Side chain replacements in a nanobody against a CinA domain protein

The target is a CinA C-terminal domain-containing protein, and the sequence used here may be just one domain of it. The binder is a nanobody with three binding loops, CDR1, CDR2 and CDR3. All structures and binding effects described here come from computation, not from measurement.

Target sequence: MKKLERLIGKSLREQGLKLALAESCTGGLLSSMITDVAGSSDYFLGSVVAYDNGVKQTELGVKATTLKKYGAVSKETVLEMARGVRKRLQADISAAITGIAGPGGGSHEKPVGLVFIAVSKGRTTEVQRFVFKGGRKSIKKQSAEAALSMLAEALGIKS

Starting nanobody: EVQLVESGGGLVQPGGSLRLSCAASGFFFEYSLMSWVRQAPGKGLEWVATISSDGSYIDYVDSVKGRFTISRDNAKKSLYLQMNSLRAEDTAVYYCAKVRLIDLNEIEYYRGQGTLVTVSS

In silico complex, binder last:
Amino acid sequence: MKKLERLIGKSLREQGLKLALAESCTGGLLSSMITDVAGSSDYFLGSVVAYDNGVKQTELGVKATTLKKYGAVSKETVLEMARGVRKRLQADISAAITGIAGPGGGSHEKPVGLVFIAVSKGRTTEVQRFVFKGGRKSIKKQSAEAALSMLAEALGIKS
Amino acid sequence: EVQLVESGGGLVQPGGSLRLSCAASGFFFEYSLMSWVRQAPGKGLEWVATISSDGSYIDYVDSVKGRFTISRDNAKKSLYLQMNSLRAEDTAVYYCAKVRLIDLNEIEYYRGQGTLVTVSS
């Protein structure tokens, strides 16, 4: 059992908080890691795997103008994904991930391994940019792990 | 709790060099965006340099480009600033900072107590 997922679940339960997730490049991996903890139904409401831009718009409320101007892999899009899933599922805290897991899909401006992660809690949304190295599966794993660390910090969990 | 302990400051002549260090604990340093910021006597806080969690993105304020180098060691949870060709205007308290981007338009710094760099002939 992974230590951080268990600590997040304990903290959510103790604080009476409900969690929702929005995933793109990770394809449900973060959600799977959360549900690996027995009893996660006490605090985990669910997730939206918004792989297609249309799904980001219809299910998460990501603006068409945001996608047109900044693209799906951007700080602007991931912020809207996090806020969108939180509102849609009526969660207290959310995390969202969008990125380029590869091996293709990168450019000079947006290289393979580029991942944006957002956590929305209370009145604020924190966004971070990462460029992870390695193959497709490794980038997906690092993305999910980084999201867990951001969730943990938002909940006040020490490293 | 976030703990950041800066060291390596001191008195140095113009043209000299110093290497600043920062020991980090209490947060996930390896996933954190980190900066050096400084405060000259009687002035506000000035951003100096930023390095991404994996070191792939580095940026500097124009006044230090070519003279300062930011680096990190994630295994040691340490942040560094190599300062070369120091000038009197570099005199300041230097702070290691954990950076959070809030709502795309607000930057929050969690910083230590700082280390004083004095550049004087």

Residues are numbered sequentially along each chain, not by an antibody scheme. The site centres on a target strand running from T124 to V131. Beside it lie helical surfaces, one spanning K75 to R83 and another formed by L4 and the stretch from E145 to E153, near the terminal S159. Each variant is built on the best design so far, the incumbent, and compared with it.

Binding is evaluated first for D54→Q in CDR2, which is predicted to hurt it badly. D54 only grazes target V131, yet with the longer, uncharged glutamine the nanobody cannot be placed reliably. So slight a contact does not explain the loss, and the starting design remains the incumbent.

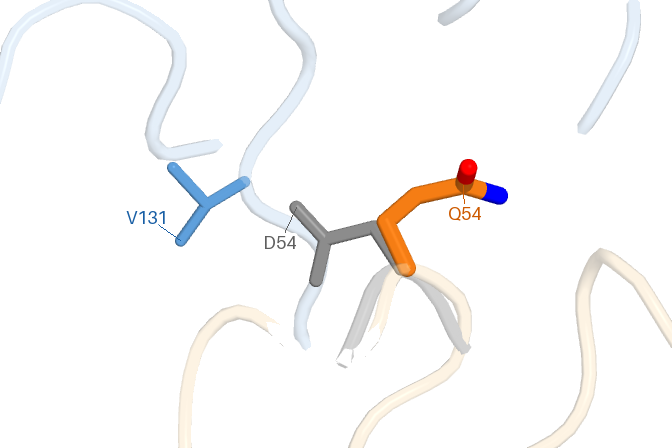
D54→Q is overlaid on the earlier pose near target V131, with the old side chain gray, the new one orange and the target blue. Here and below, any dashes link polar atoms that lie close in one sampled model; the description keeps to bonds found in a majority of the models.

Binding-wise, the S56→D variant is predicted to be impaired. S56, also in CDR2, brushes the same target V131, and the aspartate version has no dependable pose. An added negative charge may be unwelcome in this version of the loop, so serine stays.

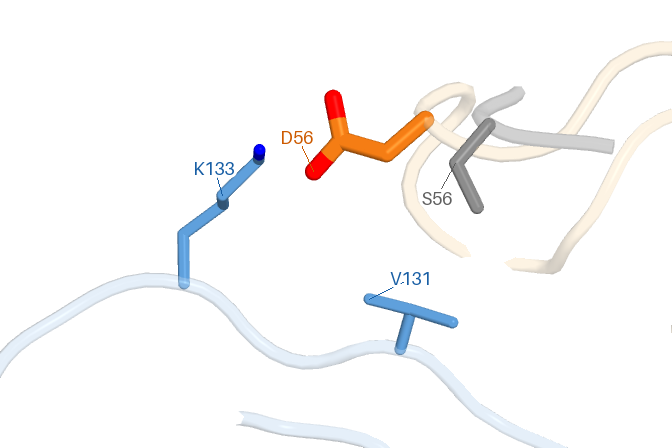
S56→D is shown with target V131 and K133.

Introduced into CDR1, F27→W/Y31→N gives a computed affinity that is severely compromised. In the incumbent, F27 makes a backbone hydrogen bond to target S159, while Y31 rests against target F130, A146 and S149. The variant has no clear placement and is dropped. Small, polar asparagine may cover that largely nonpolar patch poorly, but the bulkier tryptophan could also be responsible.

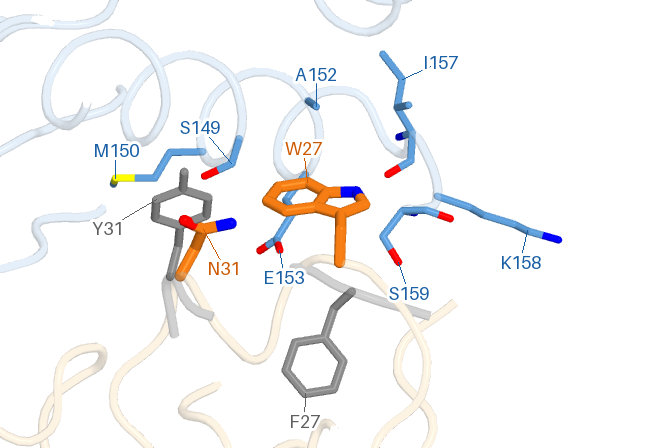
F27→W/Y31→N is overlaid on the earlier pose near target S149, A152, E153 and S159.

Y31→W/L101→W is expected to make a worse binder. It enlarges both the CDR1 ring beside target F130 and a CDR3 residue whose backbone hydrogen bonds to that of target V127. No trustworthy pose emerges. Crowding at either position is plausible, and neither replacement is kept.

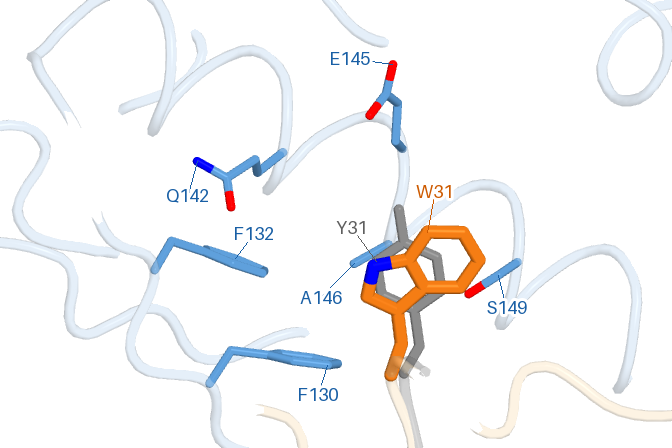
Y31→W is overlaid on the earlier pose near target F130, E145, A146 and S149.

F28→H/S56→L renders the modelled nanobody much less sticky toward the target. F28 in CDR1 nestles among target L4, S149, A152, E153 and S159, with a backbone hydrogen bond to E153. The variant cannot be positioned with confidence and is set aside. A smaller, more polar ring probably suits this surface less well, although the leucine in CDR2 may contribute.

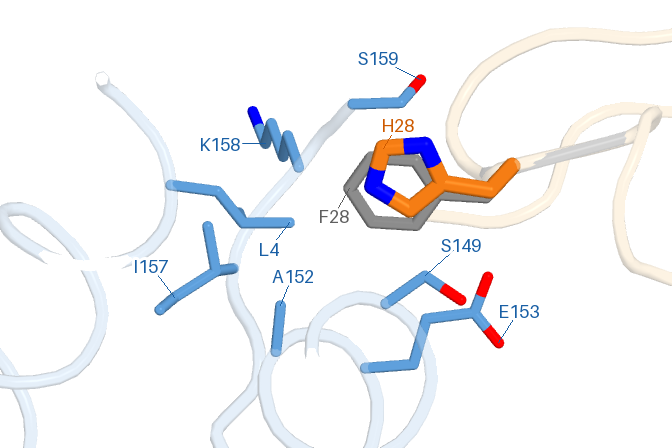
F28→H is overlaid on the earlier pose near target L4, S149, A152, E153 and S159.

Evaluated for binding, R100→Y in CDR3 is predicted to do considerable harm. R100 lies along target E126 and forms a salt bridge with it. Tyrosine has no positive charge to offer that carboxylate, which may be why the variant finds no convincing pose. Arginine is retained.

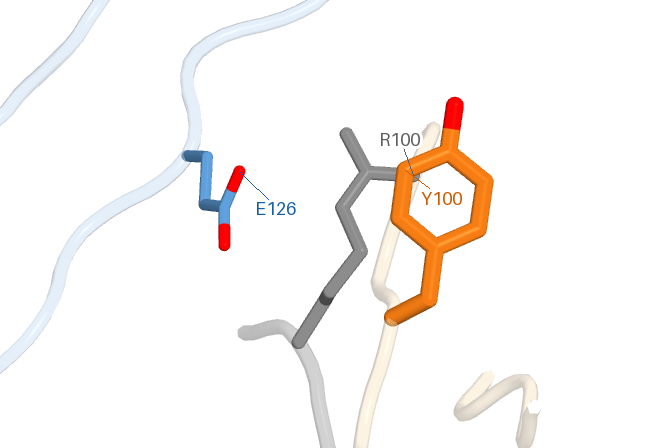
R100→Y is overlaid on the earlier pose beside target E126.

In computed binding, the F28→Y/L33→H variant is greatly impaired. One CDR1 replacement adds a hydroxyl to the ring lying against target L4 and A152, and the other makes polar a residue that skims target Q128. The resulting pose is uncertain, and the incumbent stands. Burying a hydroxyl could be costly, but the two effects cannot be separated.

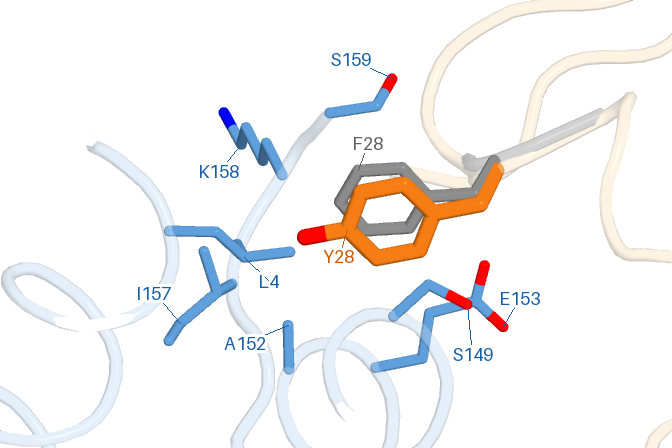
F28→Y is overlaid on the earlier pose near target L4, S149, A152, E153 and S159.

With G26→I/Y31→L in CDR1, predicted affinity is heavily compromised. G26 lightly touches target S159, Y31 covers the patch around target F130, and the variant has no reliable placement. Leucine lacks a flat aromatic face, while isoleucine restricts a backbone that glycine leaves flexible. Either could matter, and both are discarded.

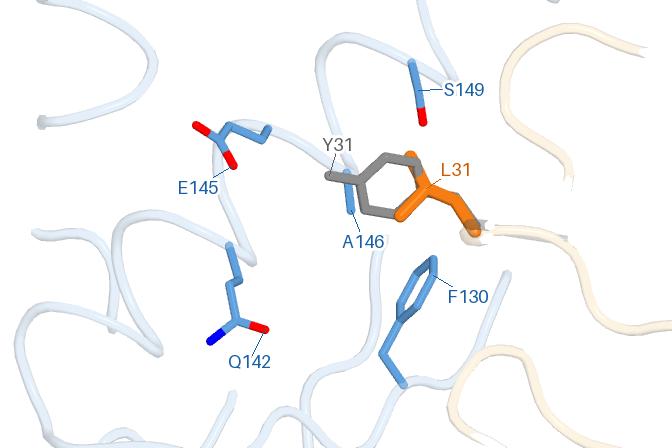
Y31→L is overlaid on the earlier pose near target F130, E145, A146 and S149.

Y57→K in CDR2 is expected to make a better binder, and this variant becomes the incumbent. Tyrosine and lysine both make only glancing contact with target R129, so the contacts do not explain the gain. A flexible, charged side chain may simply suit the edge of the interface.

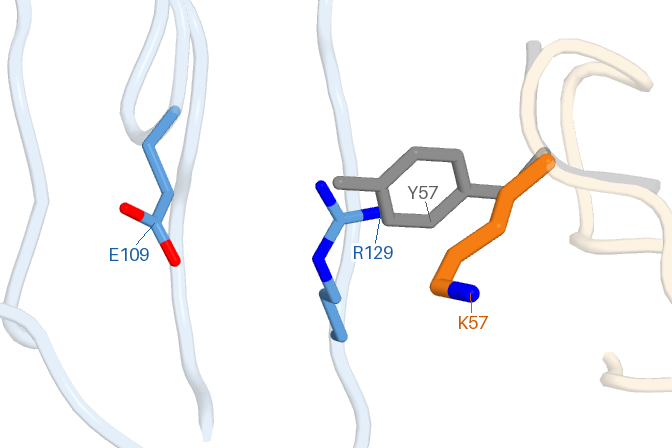
Y57→K is shown with target E109 and R129.

Y31→F leaves the modelled nanobody less sticky toward the target. In the incumbent, Y31 lies against target F130, E145, A146 and S149. The variant adopts a different pose, with F31 against target A154, L155 and G156. Since only a hydroxyl is removed, that group probably helps favor the original placement, and tyrosine stays.

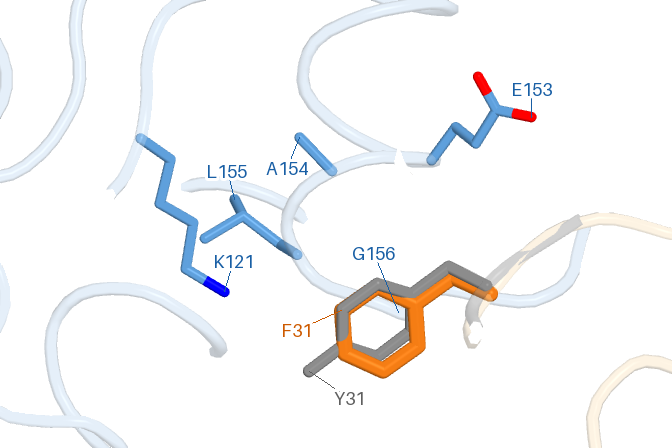
Y31→F is shown near target A154, L155 and G156, with the earlier binder overlaid on the variant's pose.

Binding is next evaluated for S56→D/L101→I, which is predicted to help, and both replacements are carried forward. D56 grazes target V131 as serine did, and I101 keeps the backbone hydrogen bond to target V127, while the nanobody's L104 loses its packing against V127. These contacts offer no clear reason for the gain. Isoleucine favors an extended backbone, which may suit pairing with a strand. Aspartate, unfavorable earlier, now has K57 as a neighbor to offset its charge. Neither replacement can be credited alone.

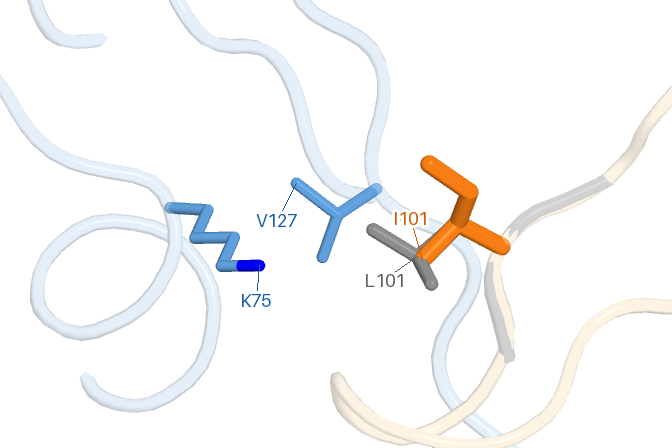
L101→I is shown with target K75 and V127.

Binding-wise, the D103→M variant is predicted to be strongly impaired. D103 in CDR3 forms a salt bridge with target R83 and two hydrogen bonds to the backbone of target T125, one through its own backbone. Methionine makes no lasting contact, and the nanobody's R100 and I102 also stop packing against target E126. The aspartate appears to anchor this stretch of the loop, and it is retained.

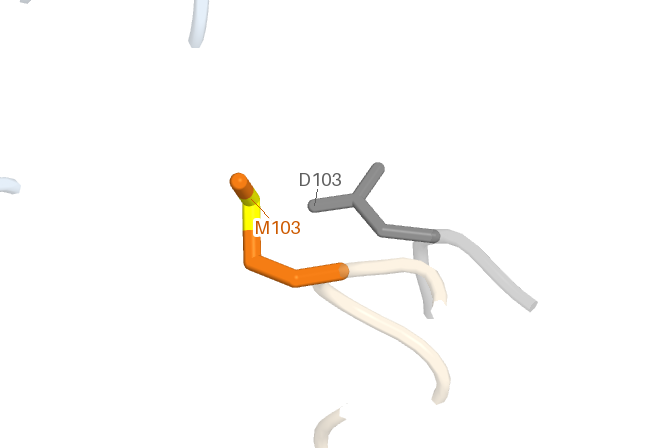
D103→M is shown with the earlier binder overlaid on the variant's pose and no target residue near enough to draw.

Introduced together, D56→S/K57→Y give a computed affinity that is sharply compromised. They restore the original CDR2, leaving I101 as the only difference from the start. Light contacts with target V131 and R129 give way to an uncertain pose. I101 thus seems insufficient without the altered CDR2, and D56 and K57 stay.

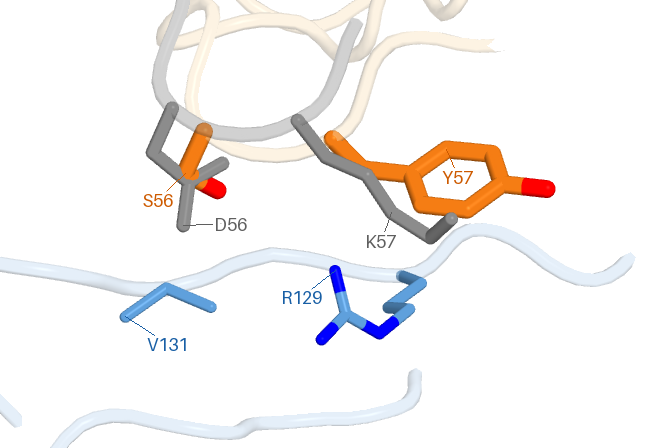
D56→S/K57→Y is shown with target R129 and V131.

R100→Y, now made in the current incumbent, is expected to give a much worse binder. Tyrosine scarcely reaches target E126, where arginine supplies both packing and a salt bridge. A large loss in two backgrounds supports the inference that this charge pair matters, and R100 remains.

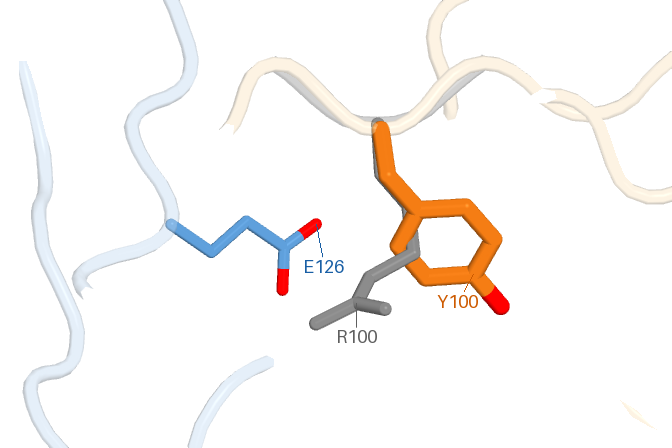
R100→Y is shown beside target E126.

E106→R in CDR3 renders the modelled nanobody stickier toward the target, and it is kept. Glutamate has no persistent target contact, whereas arginine just reaches target T124. That touch explains little, although reversing the charge may make the loop more compatible with a strand that carries the acidic E126.

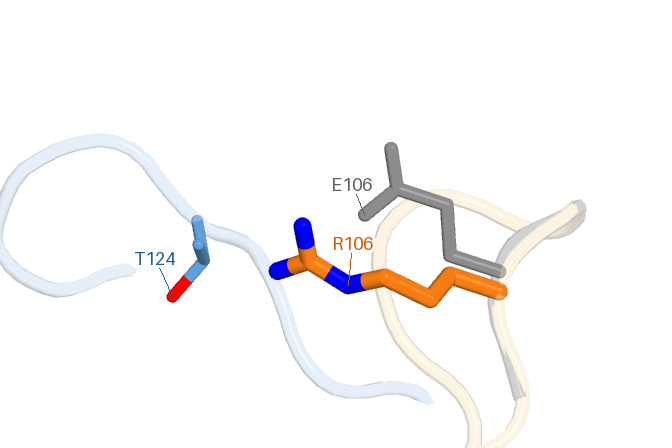
E106→R is shown beside target T124.

The best design overall is S56→D/Y57→K/L101→I/E106→R. It is predicted to bind far better than the start, with moderate confidence in its modelled interface. That interface also shows the nanobody's S53 against target F130 and a backbone hydrogen bond from Y31 to target Q128.

Final nanobody: EVQLVESGGGLVQPGGSLRLSCAASGFFFEYSLMSWVRQAPGKGLEWVATISSDGDKIDYVDSVKGRFTISRDNAKKSLYLQMNSLRAEDTAVYYCAKVRIIDLNRIEYYRGQGTLVTVSS

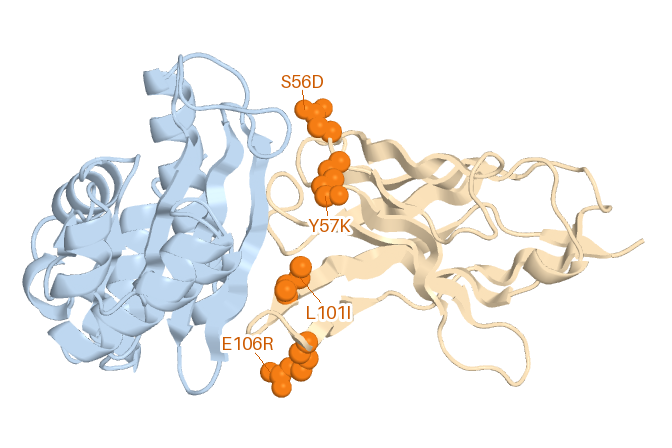
The final complex has the target in pale blue and the nanobody in pale orange, with side chains that differ from the start as orange spheres.

For this target, the predictions favor a CDR3 that pairs with the target strand through the backbones of residues 101 and 103 and matches the surrounding charges: R100 with target E126, D103 with target R83 and K98 with target E153. I102 and L104 add aliphatic packing, although they, like K98, are untested by replacement. In CDR1, the favored side chains are phenylalanine at 28, against target L4 and A152, and tyrosine at 31, against target F130 and A146.

Every predicted gain involves a charged residue at the margin of the interface: K57, then D56 together with I101, then R106. Context appears to matter there, since D56 alone and Q54 both fare worse. The predictions disfavor trading the salt bridges at 100 and 103 for uncharged side chains, or removing the hydroxyl of Y31. They also argue against other replacements of the rings at 28 and 31, though that evidence comes only from paired replacements.